The target is a HIT domain-containing protein from Actinomycetes, or possibly one domain of it, and the binder was a 94-residue minibinder.

Target sequence: MATDPDCLFCSIAAGSMGVEFVYADADVVAFRDIAPKAPVHLLVIPRQHFRDVRELAGDPAAGAALLAGVAAVAEQERLPYFTTVFNTGAESGQSVFHVHAHLLSGSGQIWAHGG

Starting binder: GPRPLSAAERAEFRRRAERDAERAIRDRHEREPDVDAEELREVAERGLRILDRLLAEGVATEQQAAFALIYALSGVPPDRALENLEDVEENLRQ

This is the structural model for those sequences.
């Protein structure tokens, strides 16, 4: 299970950064985005370090675990609808290179979000 | 571990962090008018001293330090925000 001690999101998942988890299981954690773009804006991340969706795609079990985590978070938070966004690369708005799903809800159409 | 930052790099970090902290404090006070903005400014001042040490010693990356500061000011009850930063220091040193 590869992690990077210099990665912000690896440190968050390890519990080192003092972040309250909204959800956690063996494979994923979820926490609030500190600059939310919607009334509900959560980040769902694998505990294992993958740079982006492209790297995550090389591990089908981890990919499935992340999507299951998104669904579990949505169920726990009782979201009747939500948008899931992955940004890949700095030019698409990715600023932390540990793959994360933005989970957004509560404001009509939100398909144009970056982050 | 992370590369220790030079004094010049830490001075630049501090200038950006102070600006970002003030914005975070004002945004929080707007959302939560009962939260004492001066209490949060004290947290930022004392927190920045902790984070400066972590950056100088190569214990934290700049990204970790910036995130920890803003999270404490935005998402942690004010009376526990400094403790949150002290816990981050302890955890990163392990």
């Amino acid at each position: 299970m590869a992690t990077d001690p210099d990665c912000l999101f690896c440190s968050i998942a390890a519990g080192s950064m003092g972040v309250e988890f909204v959800y956690a299981d063996a494979d994923v954690v979820a926490f609030r985005d500190i600059a939310p773009k919607a009334p509900v804006h959560l980040l769902v991340i694998p505990r294992q370090h993958f740079r982006d969706v492209r790297e995550l795609a090389g591990d089908p079990a981890a990919g499935a675990a992340l999507l299951a985590g998104v669904a579990a978070v949505a169920e726990q938070e009782r979201l009747p609808y939500f948008t899931t966004v992955f940004n890949t690369g700095a030019e698409s708005g990715q600023s932390v290179f540990h793959v994360h799903a933005h989970l957004l809800s509560g404001s009509g159409q939100i398909w144009a979000h970056g982050g | 571990g992370p590369r220790p930052l030079s004094a010049a790099e830490r001075a630049e970090f501090r200038r950006r962090a102070e600006r970002d902290a003030e914005r975070a404090i004002r945004d929080r006070h707007e959302r939560e008018p009962d939260v004492d903005a001066e209490e949060l400014r004290e947290v930022a001042e004392r927190g920045l001293r902790i984070l400066d040490r972590l950056l100088a010693e190569g214990v934290a990356t700049e990204q970790q330090a910036a995130f920890a500061l803003i999270y404490a000011l935005s998402g942690v009850p004010p009376d526990r925000a400094l403790e949150n930063l002290e816990d981050v220091e302890e955890n990163l040193r392990q």

The site centred on a hydrophobic patch formed by the target's helical L8 and I12 and loop residues M17, V19 and I34, bordered by exposed backbone groups. The binder met it mainly with helix 3 (Q63, Q64, F67, I70, Y71), while helix 4 (N84, V88, N91, L92) lay along target residues G15 to G18.

All structures and outcomes here were computed from models of the interface, not measured. Each round modified the baseline, meaning the best design so far, and only improvements were carried forward.

## Round 1

The binder bearing Q63H/Q64L/I70V was predicted to engage the target far less tightly than the baseline. H63 and L64 still packed on target L8, and V70 on I34. However, position 63 lost its hydrogen bond to the target's S95 backbone, and position 64 lost those to S11 and the P5 backbone. Binder L92 also left target M17. The missing polar contacts probably mattered, though no change was isolated.

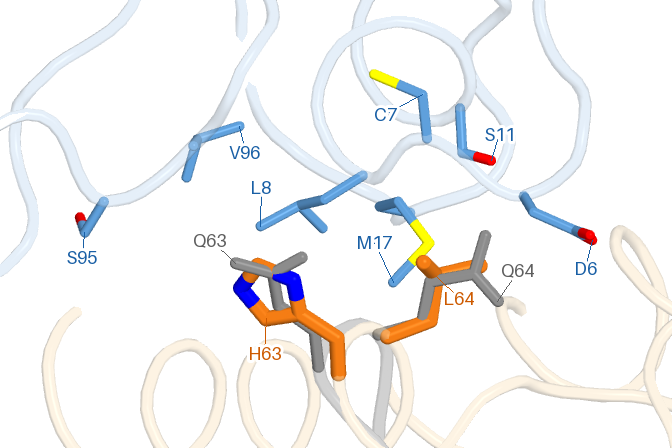
Q64L and Q63H near target L8, S11, M17 and S95, with old side chains gray, new ones orange and target residues blue. Dashes in these pictures mark polar contacts in a single prediction; the description keeps to bonds found in a majority of the models.

## Round 2

The Y71P variant was, by prediction, a far worse binder than the baseline, and could not be placed reliably on the target. Y71 had covered target V19 and I34 and hydrogen-bonded to the E20 backbone. Proline offers neither that reach nor a hydroxyl, and may also have distorted helix 3.

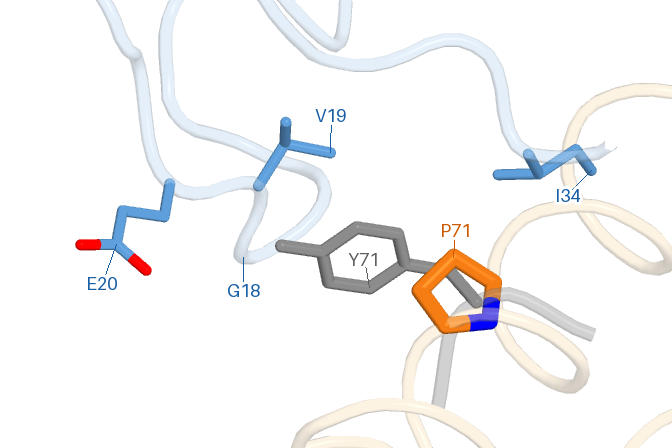
Y71P beside target V19, E20 and I34.

## Round 3

G1N/A68V/Y71K was expected to make the binder much less potent at binding, and no trustworthy complex emerged. Binder G1 and A68 had only grazed target D6 and M17, respectively. That made Y71K the main suspect, since it put a flexible, charged side chain where a ring had covered hydrophobic surface.

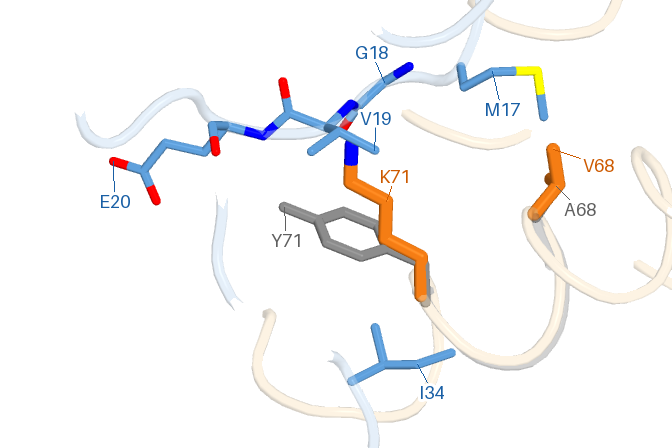
Y71K and A68V, overlaid on the earlier pose, near target M17, V19, E20 and I34.

## Round 4

Q64N/F67Y/V88A was dropped, with far weaker predicted binding. Y67 kept phenylalanine's contacts with target L8, I12, V19 and I34, and A88 still touched M17. N64 packed on L8 and M17 but made no hydrogen bond to P5 or S11. Asparagine has the same amide as glutamine on a shorter stem, so reach may have been the problem.

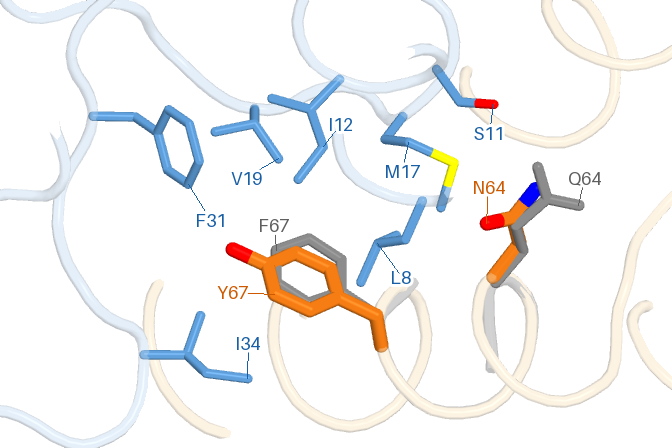
F67Y and Q64N near target L8, S11, I12, M17 and V19.

## Round 5

With F67Y/A68N/L92Y, the modelled binder engaged the target far less tightly than the baseline. Y67 traded target V19 for M17, N68 came into contact with M17, and Y92 packed there as leucine had. Crowding polar groups around the methionine may have been costly, but the contacts alone did not explain so large a drop.

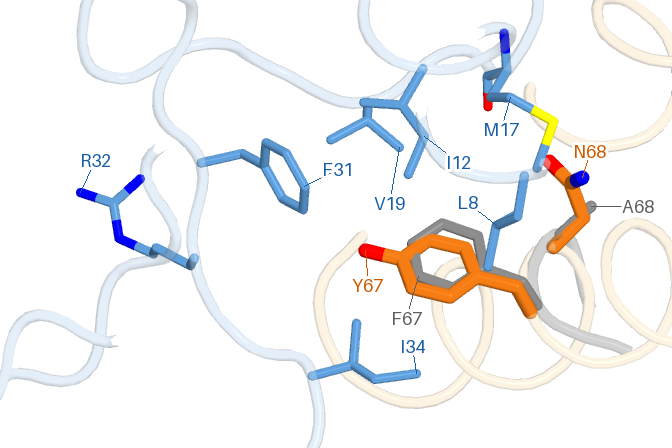
F67Y and A68N near target L8, I12, M17, V19 and I34.

## Round 6

The Y71L/V88H/N91G variant was computed to be a far worse binder, and its placement was uncertain. The changes removed Y71's hydroxyl, put a polar ring where V88 had met target M17, and deleted the side chain that had hydrogen-bonded to the target's G15 backbone. Any of these could have contributed.

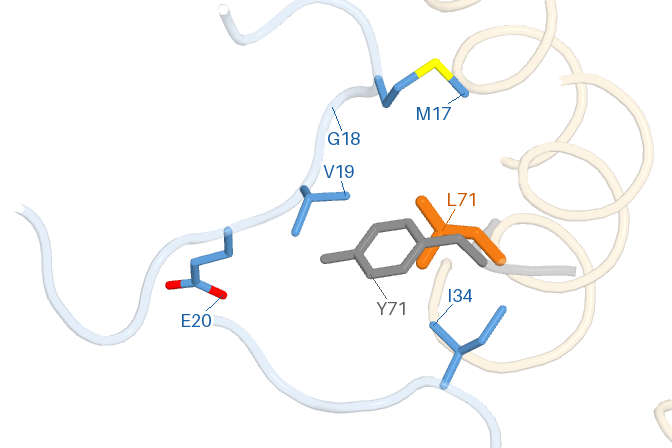
Y71L near target G18, V19, E20 and I34.

## Round 7

G1R/T61I/Q63K sharply lowered predicted binding potency and left no dependable bound structure. Binder T61 had rested on target D6, while Q63 had packed on L8 and bonded to the S95 backbone. Isoleucine beside an aspartate and lysine beside a leucine were both plausible mismatches.

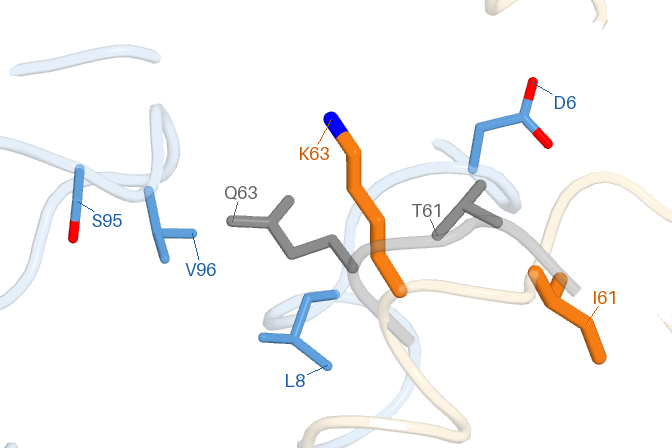
Q63K and T61I, overlaid on the earlier pose, near target D6, L8 and S95.

## Round 8

N84H was a keeper, with better predicted binding, and became the baseline. On helix 4, N84 had hydrogen-bonded to the target's G18 backbone. H84 bonded to the M17 backbone instead and packed on G18. Glycine leaves the main chain exposed, which likely suited a flat ring able to lie against it and still make a hydrogen bond.

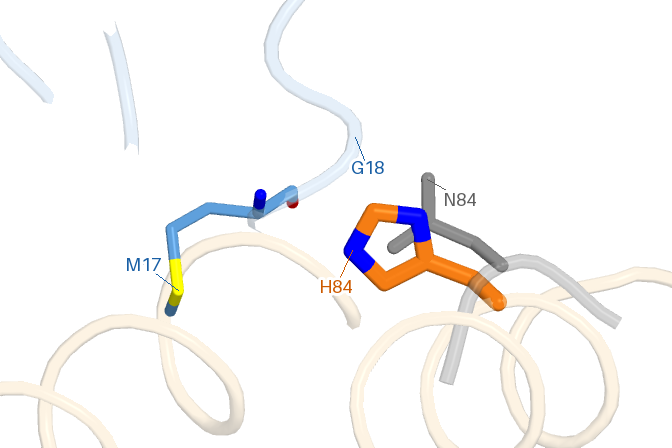
N84H beside target M17 and G18.

## Round 9

The binder bearing E12A/G75I/E90R was predicted to engage the target more tightly than the baseline, and all three changes were carried forward. Binder positions 12 and 90 had no persistent target contact before or after. Position 75 on helix 3 went from none to packing on target R32, whose hydrocarbon stem can accommodate an isoleucine. That was the likeliest source of the gain, although G75I was never tested alone.

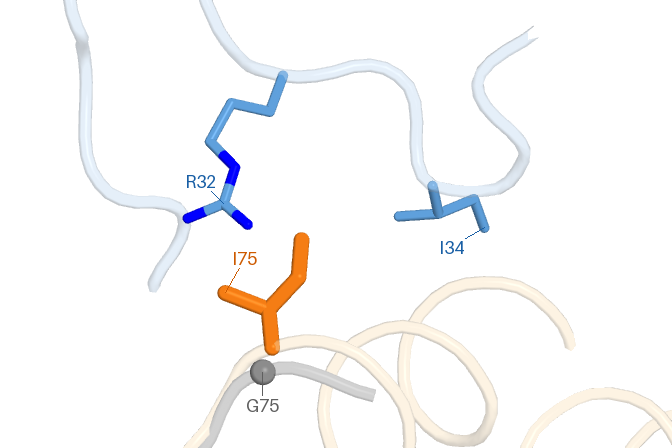
G75I near target R32 and I34.

## Round 10

Q63M/F67V/A68L gave a far worse binder in the model. V67 reached only target L8, giving up I12, V19 and I34, and M63 kept L8 but lost the S95 bond. L68 gained packing on M17. Elsewhere, binder P2 left target D6, and the backbone bonds from Q64 to P5 and H84 to M17 disappeared, suggesting that the whole interface had loosened.

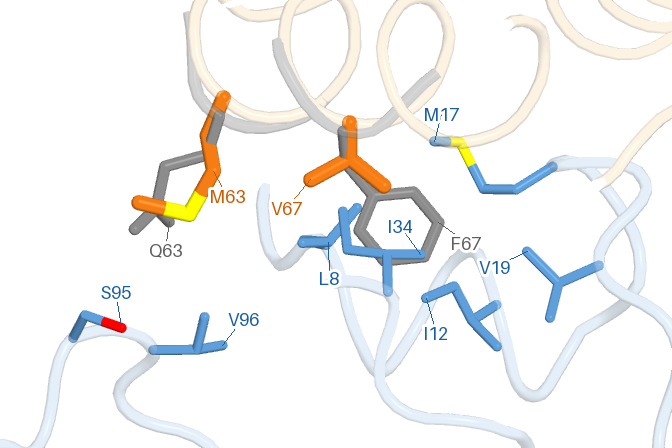
F67V and Q63M near target L8, I12, V19, I34 and S95.

## Round 11

Q64V was expected to render the binder less potent than the baseline. Valine kept the packing on target L8 and M17 but could not hydrogen-bond to P5 or S11. As a lone change, it suggested that glutamine's polar tip supplied something packing could not replace.

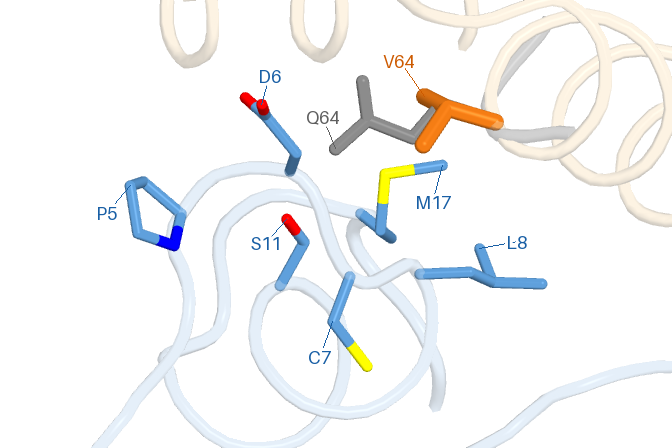
Q64V near target P5, L8, S11 and M17.

## Round 12

F67E was discarded, as predicted binding fell steeply and no credible docked arrangement remained. F67 had sat among target L8, I12, V19 and I34. Glutamate would have brought a charge into that greasy patch, where shedding its water is costly.

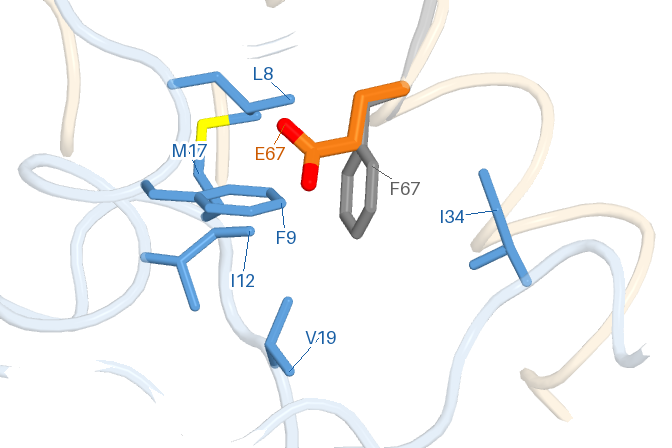
F67E, overlaid on the earlier pose, among target L8, I12, V19 and I34.

## Round 13

With F67V alone, the binder was computed to engage the target less tightly than the baseline. V67 held on to target L8 and I34 but lost I12 and V19. Hydrophobicity was apparently not enough without the size to span the patch. The drop was milder than in round 10, implicating the accompanying changes there too.

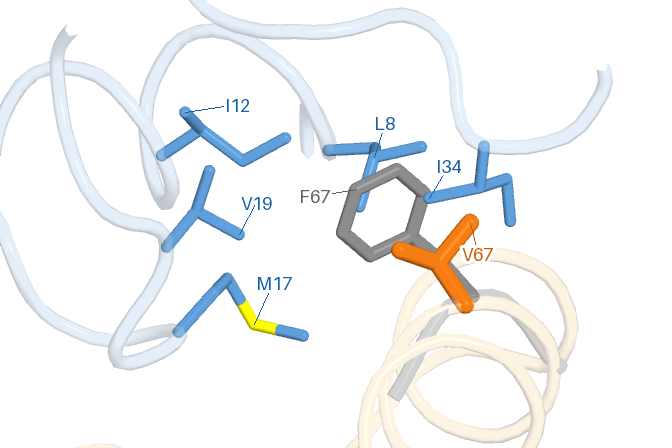
F67V among target L8, I12, V19 and I34.

## Round 14

The Q64M/A68P/S74G variant was a worse predicted binder than the baseline. M64 packed on target D6 and L8 but lost M17 and the P5 and S11 bonds. P68 packed on M17, while G74 lost serine's faint contact with I34. Proline and glycine may also have destabilised helix 3.

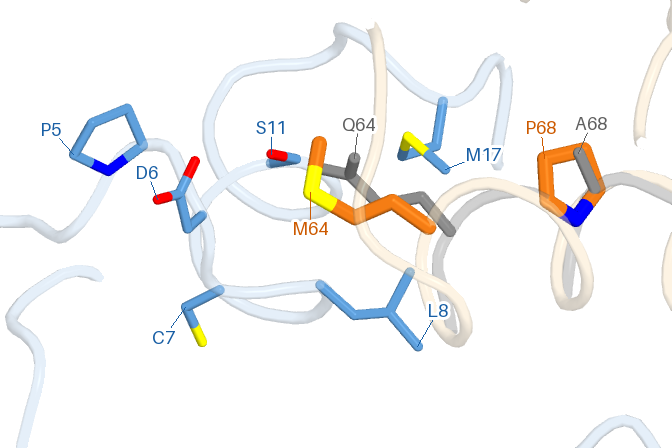
Q64M and A68P near target P5, D6, L8, S11 and M17.

## Round 15

Y71F/I75K/L92I reduced the expected binding potency. F71 kept target V19 and I34 and added G18 but, lacking a hydroxyl, lost the E20 bond. K75 no longer contacted R32, perhaps through charge repulsion, and I92 only brushed M17. Binder F67 gained contact with M17, while Q64's packing and H84's bond there were lost. No single change could be blamed.

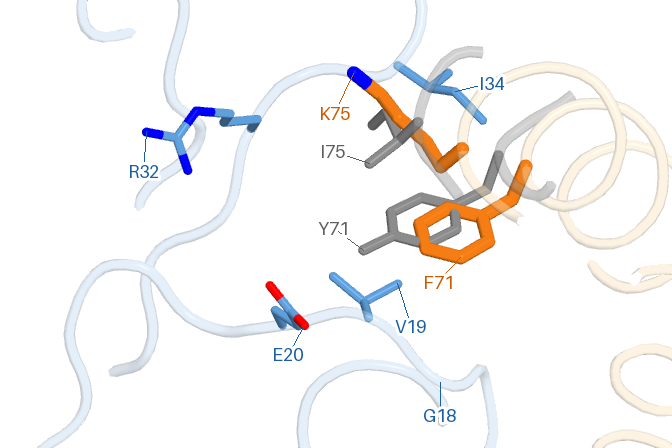
Y71F and I75K near target V19, E20, R32 and I34.

## Round 16

F67Y/A68I/N91I brought no real gain or loss in predicted binding, so the baseline stood. Y67 kept phenylalanine's contacts and I68 packed on target M17. I91 still packed on S16 but lost the backbone bond N91 made there in this baseline.

Elsewhere, binder R31 met target P36 and binder S74 bonded to the I34 backbone, while P2 and T61 left target D6 and Q63 lost its S95 bond. Gains and losses may have cancelled. Tyrosine at 67 was evidently tolerable here, so it was not necessarily the culprit in rounds 4 and 5.

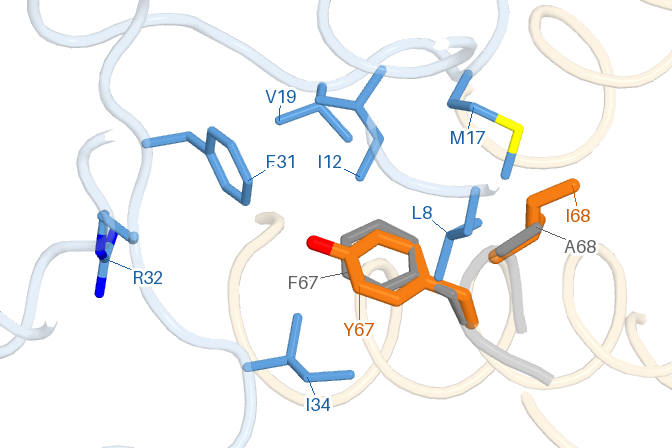
F67Y and A68I near target L8, I12, M17, V19 and I34.

## Round 17

The binder bearing L92Y was predicted to engage the target far less tightly than the baseline. Y92 kept contact with target M17 and even added a hydrogen bond to S11. Meanwhile, binder Q64 lost M17 and F67 picked it up. The bulky ring may have disturbed packing around the methionine, which could also help explain round 5.

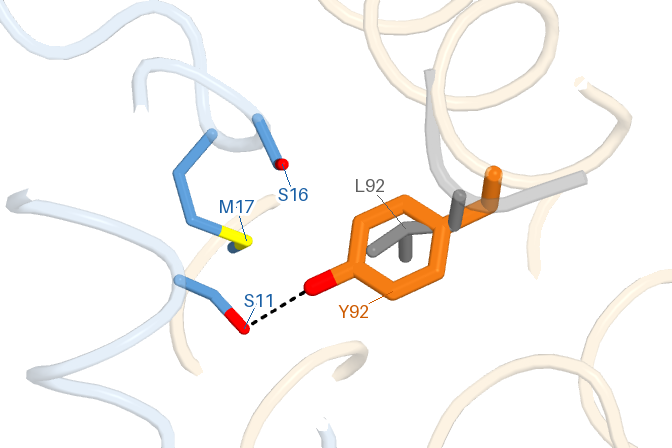
L92Y near target S11, S16 and M17.

## Round 18

The F67L/A68Q/S74D variant was modelled as a far worse binder, with no reliable position on the target. It removed the central aromatic ring, put an amide near target M17 and placed a charge near I34. Each change could have suited these hydrophobic surroundings poorly.

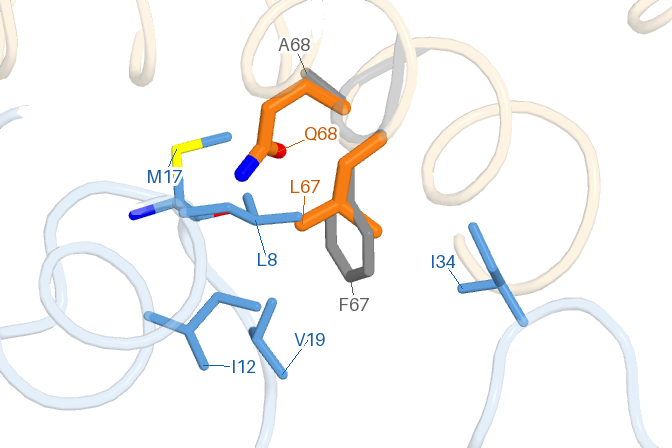
F67L and A68Q, overlaid on the earlier pose, near target L8, I12, M17, V19 and I34.

## Round 19

S74K left predicted binding potency about equal to the baseline's and was not kept. S74 had just skimmed target I34, whereas K74 hydrogen-bonded to its backbone. The cost of immobilising and partly desolvating a lysine may have offset the new bond.

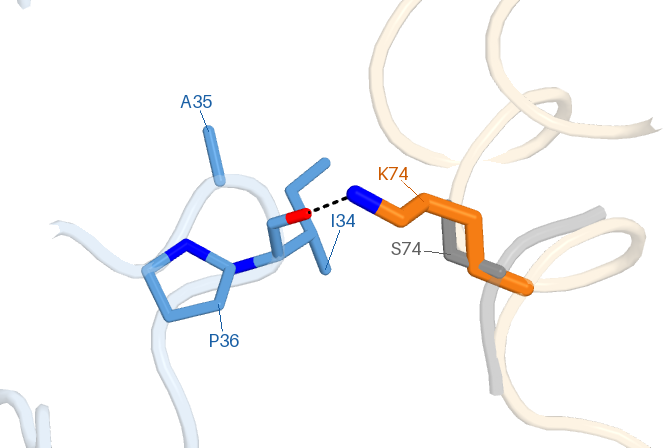
S74K near target I34, A35 and P36.

## The best design

The best design came from round 9 and carried E12A/G75I/N84H/E90R. It had a confidently modelled interface and far better predicted binding than the starting binder.

Final binder: GPRPLSAAERAAFRRRAERDAERAIRDRHEREPDVDAEELREVAERGLRILDRLLAEGVATEQQAAFALIYALSIVPPDRALEHLEDVERNLRQ

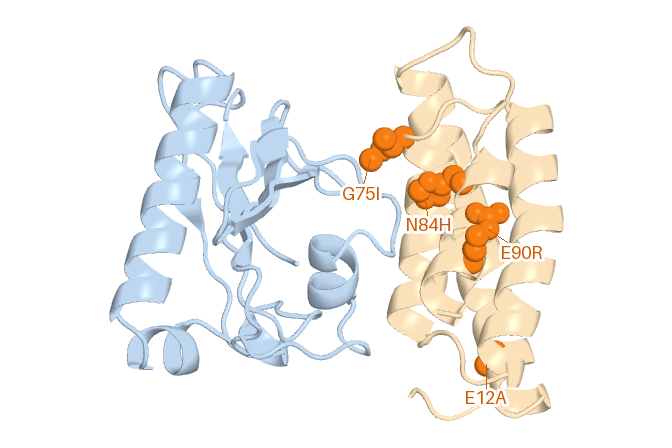
The final complex, with the target pale blue, the binder pale orange and side chains that differ from the start as orange spheres.

## What this target wants

The predictions favored a large aromatic side chain at binder position 67, spanning target L8, I12, V19 and I34. Phenylalanine did this, and tyrosine was tolerated in one combination. They also favored Y71, which covered V19 and I34 while bonding to E20, and Q64, whose amide reached P5 and S11. Histidine beat asparagine at 84, against the target's M17–G18 backbone. Isoleucine at 75 against R32 looked helpful, and compact hydrophobics at 88 and 92 seemed suited to M17. Evidence for Q63, I70 and N91 was weaker because they only changed in combinations.

The models argued against a small or charged residue at 67, replacing Q64 with a shorter or nonpolar one, proline at 71 and tyrosine at 92. An added hydrogen bond did not guarantee better predicted binding, and the favored designs extended the interface while preserving its existing packing.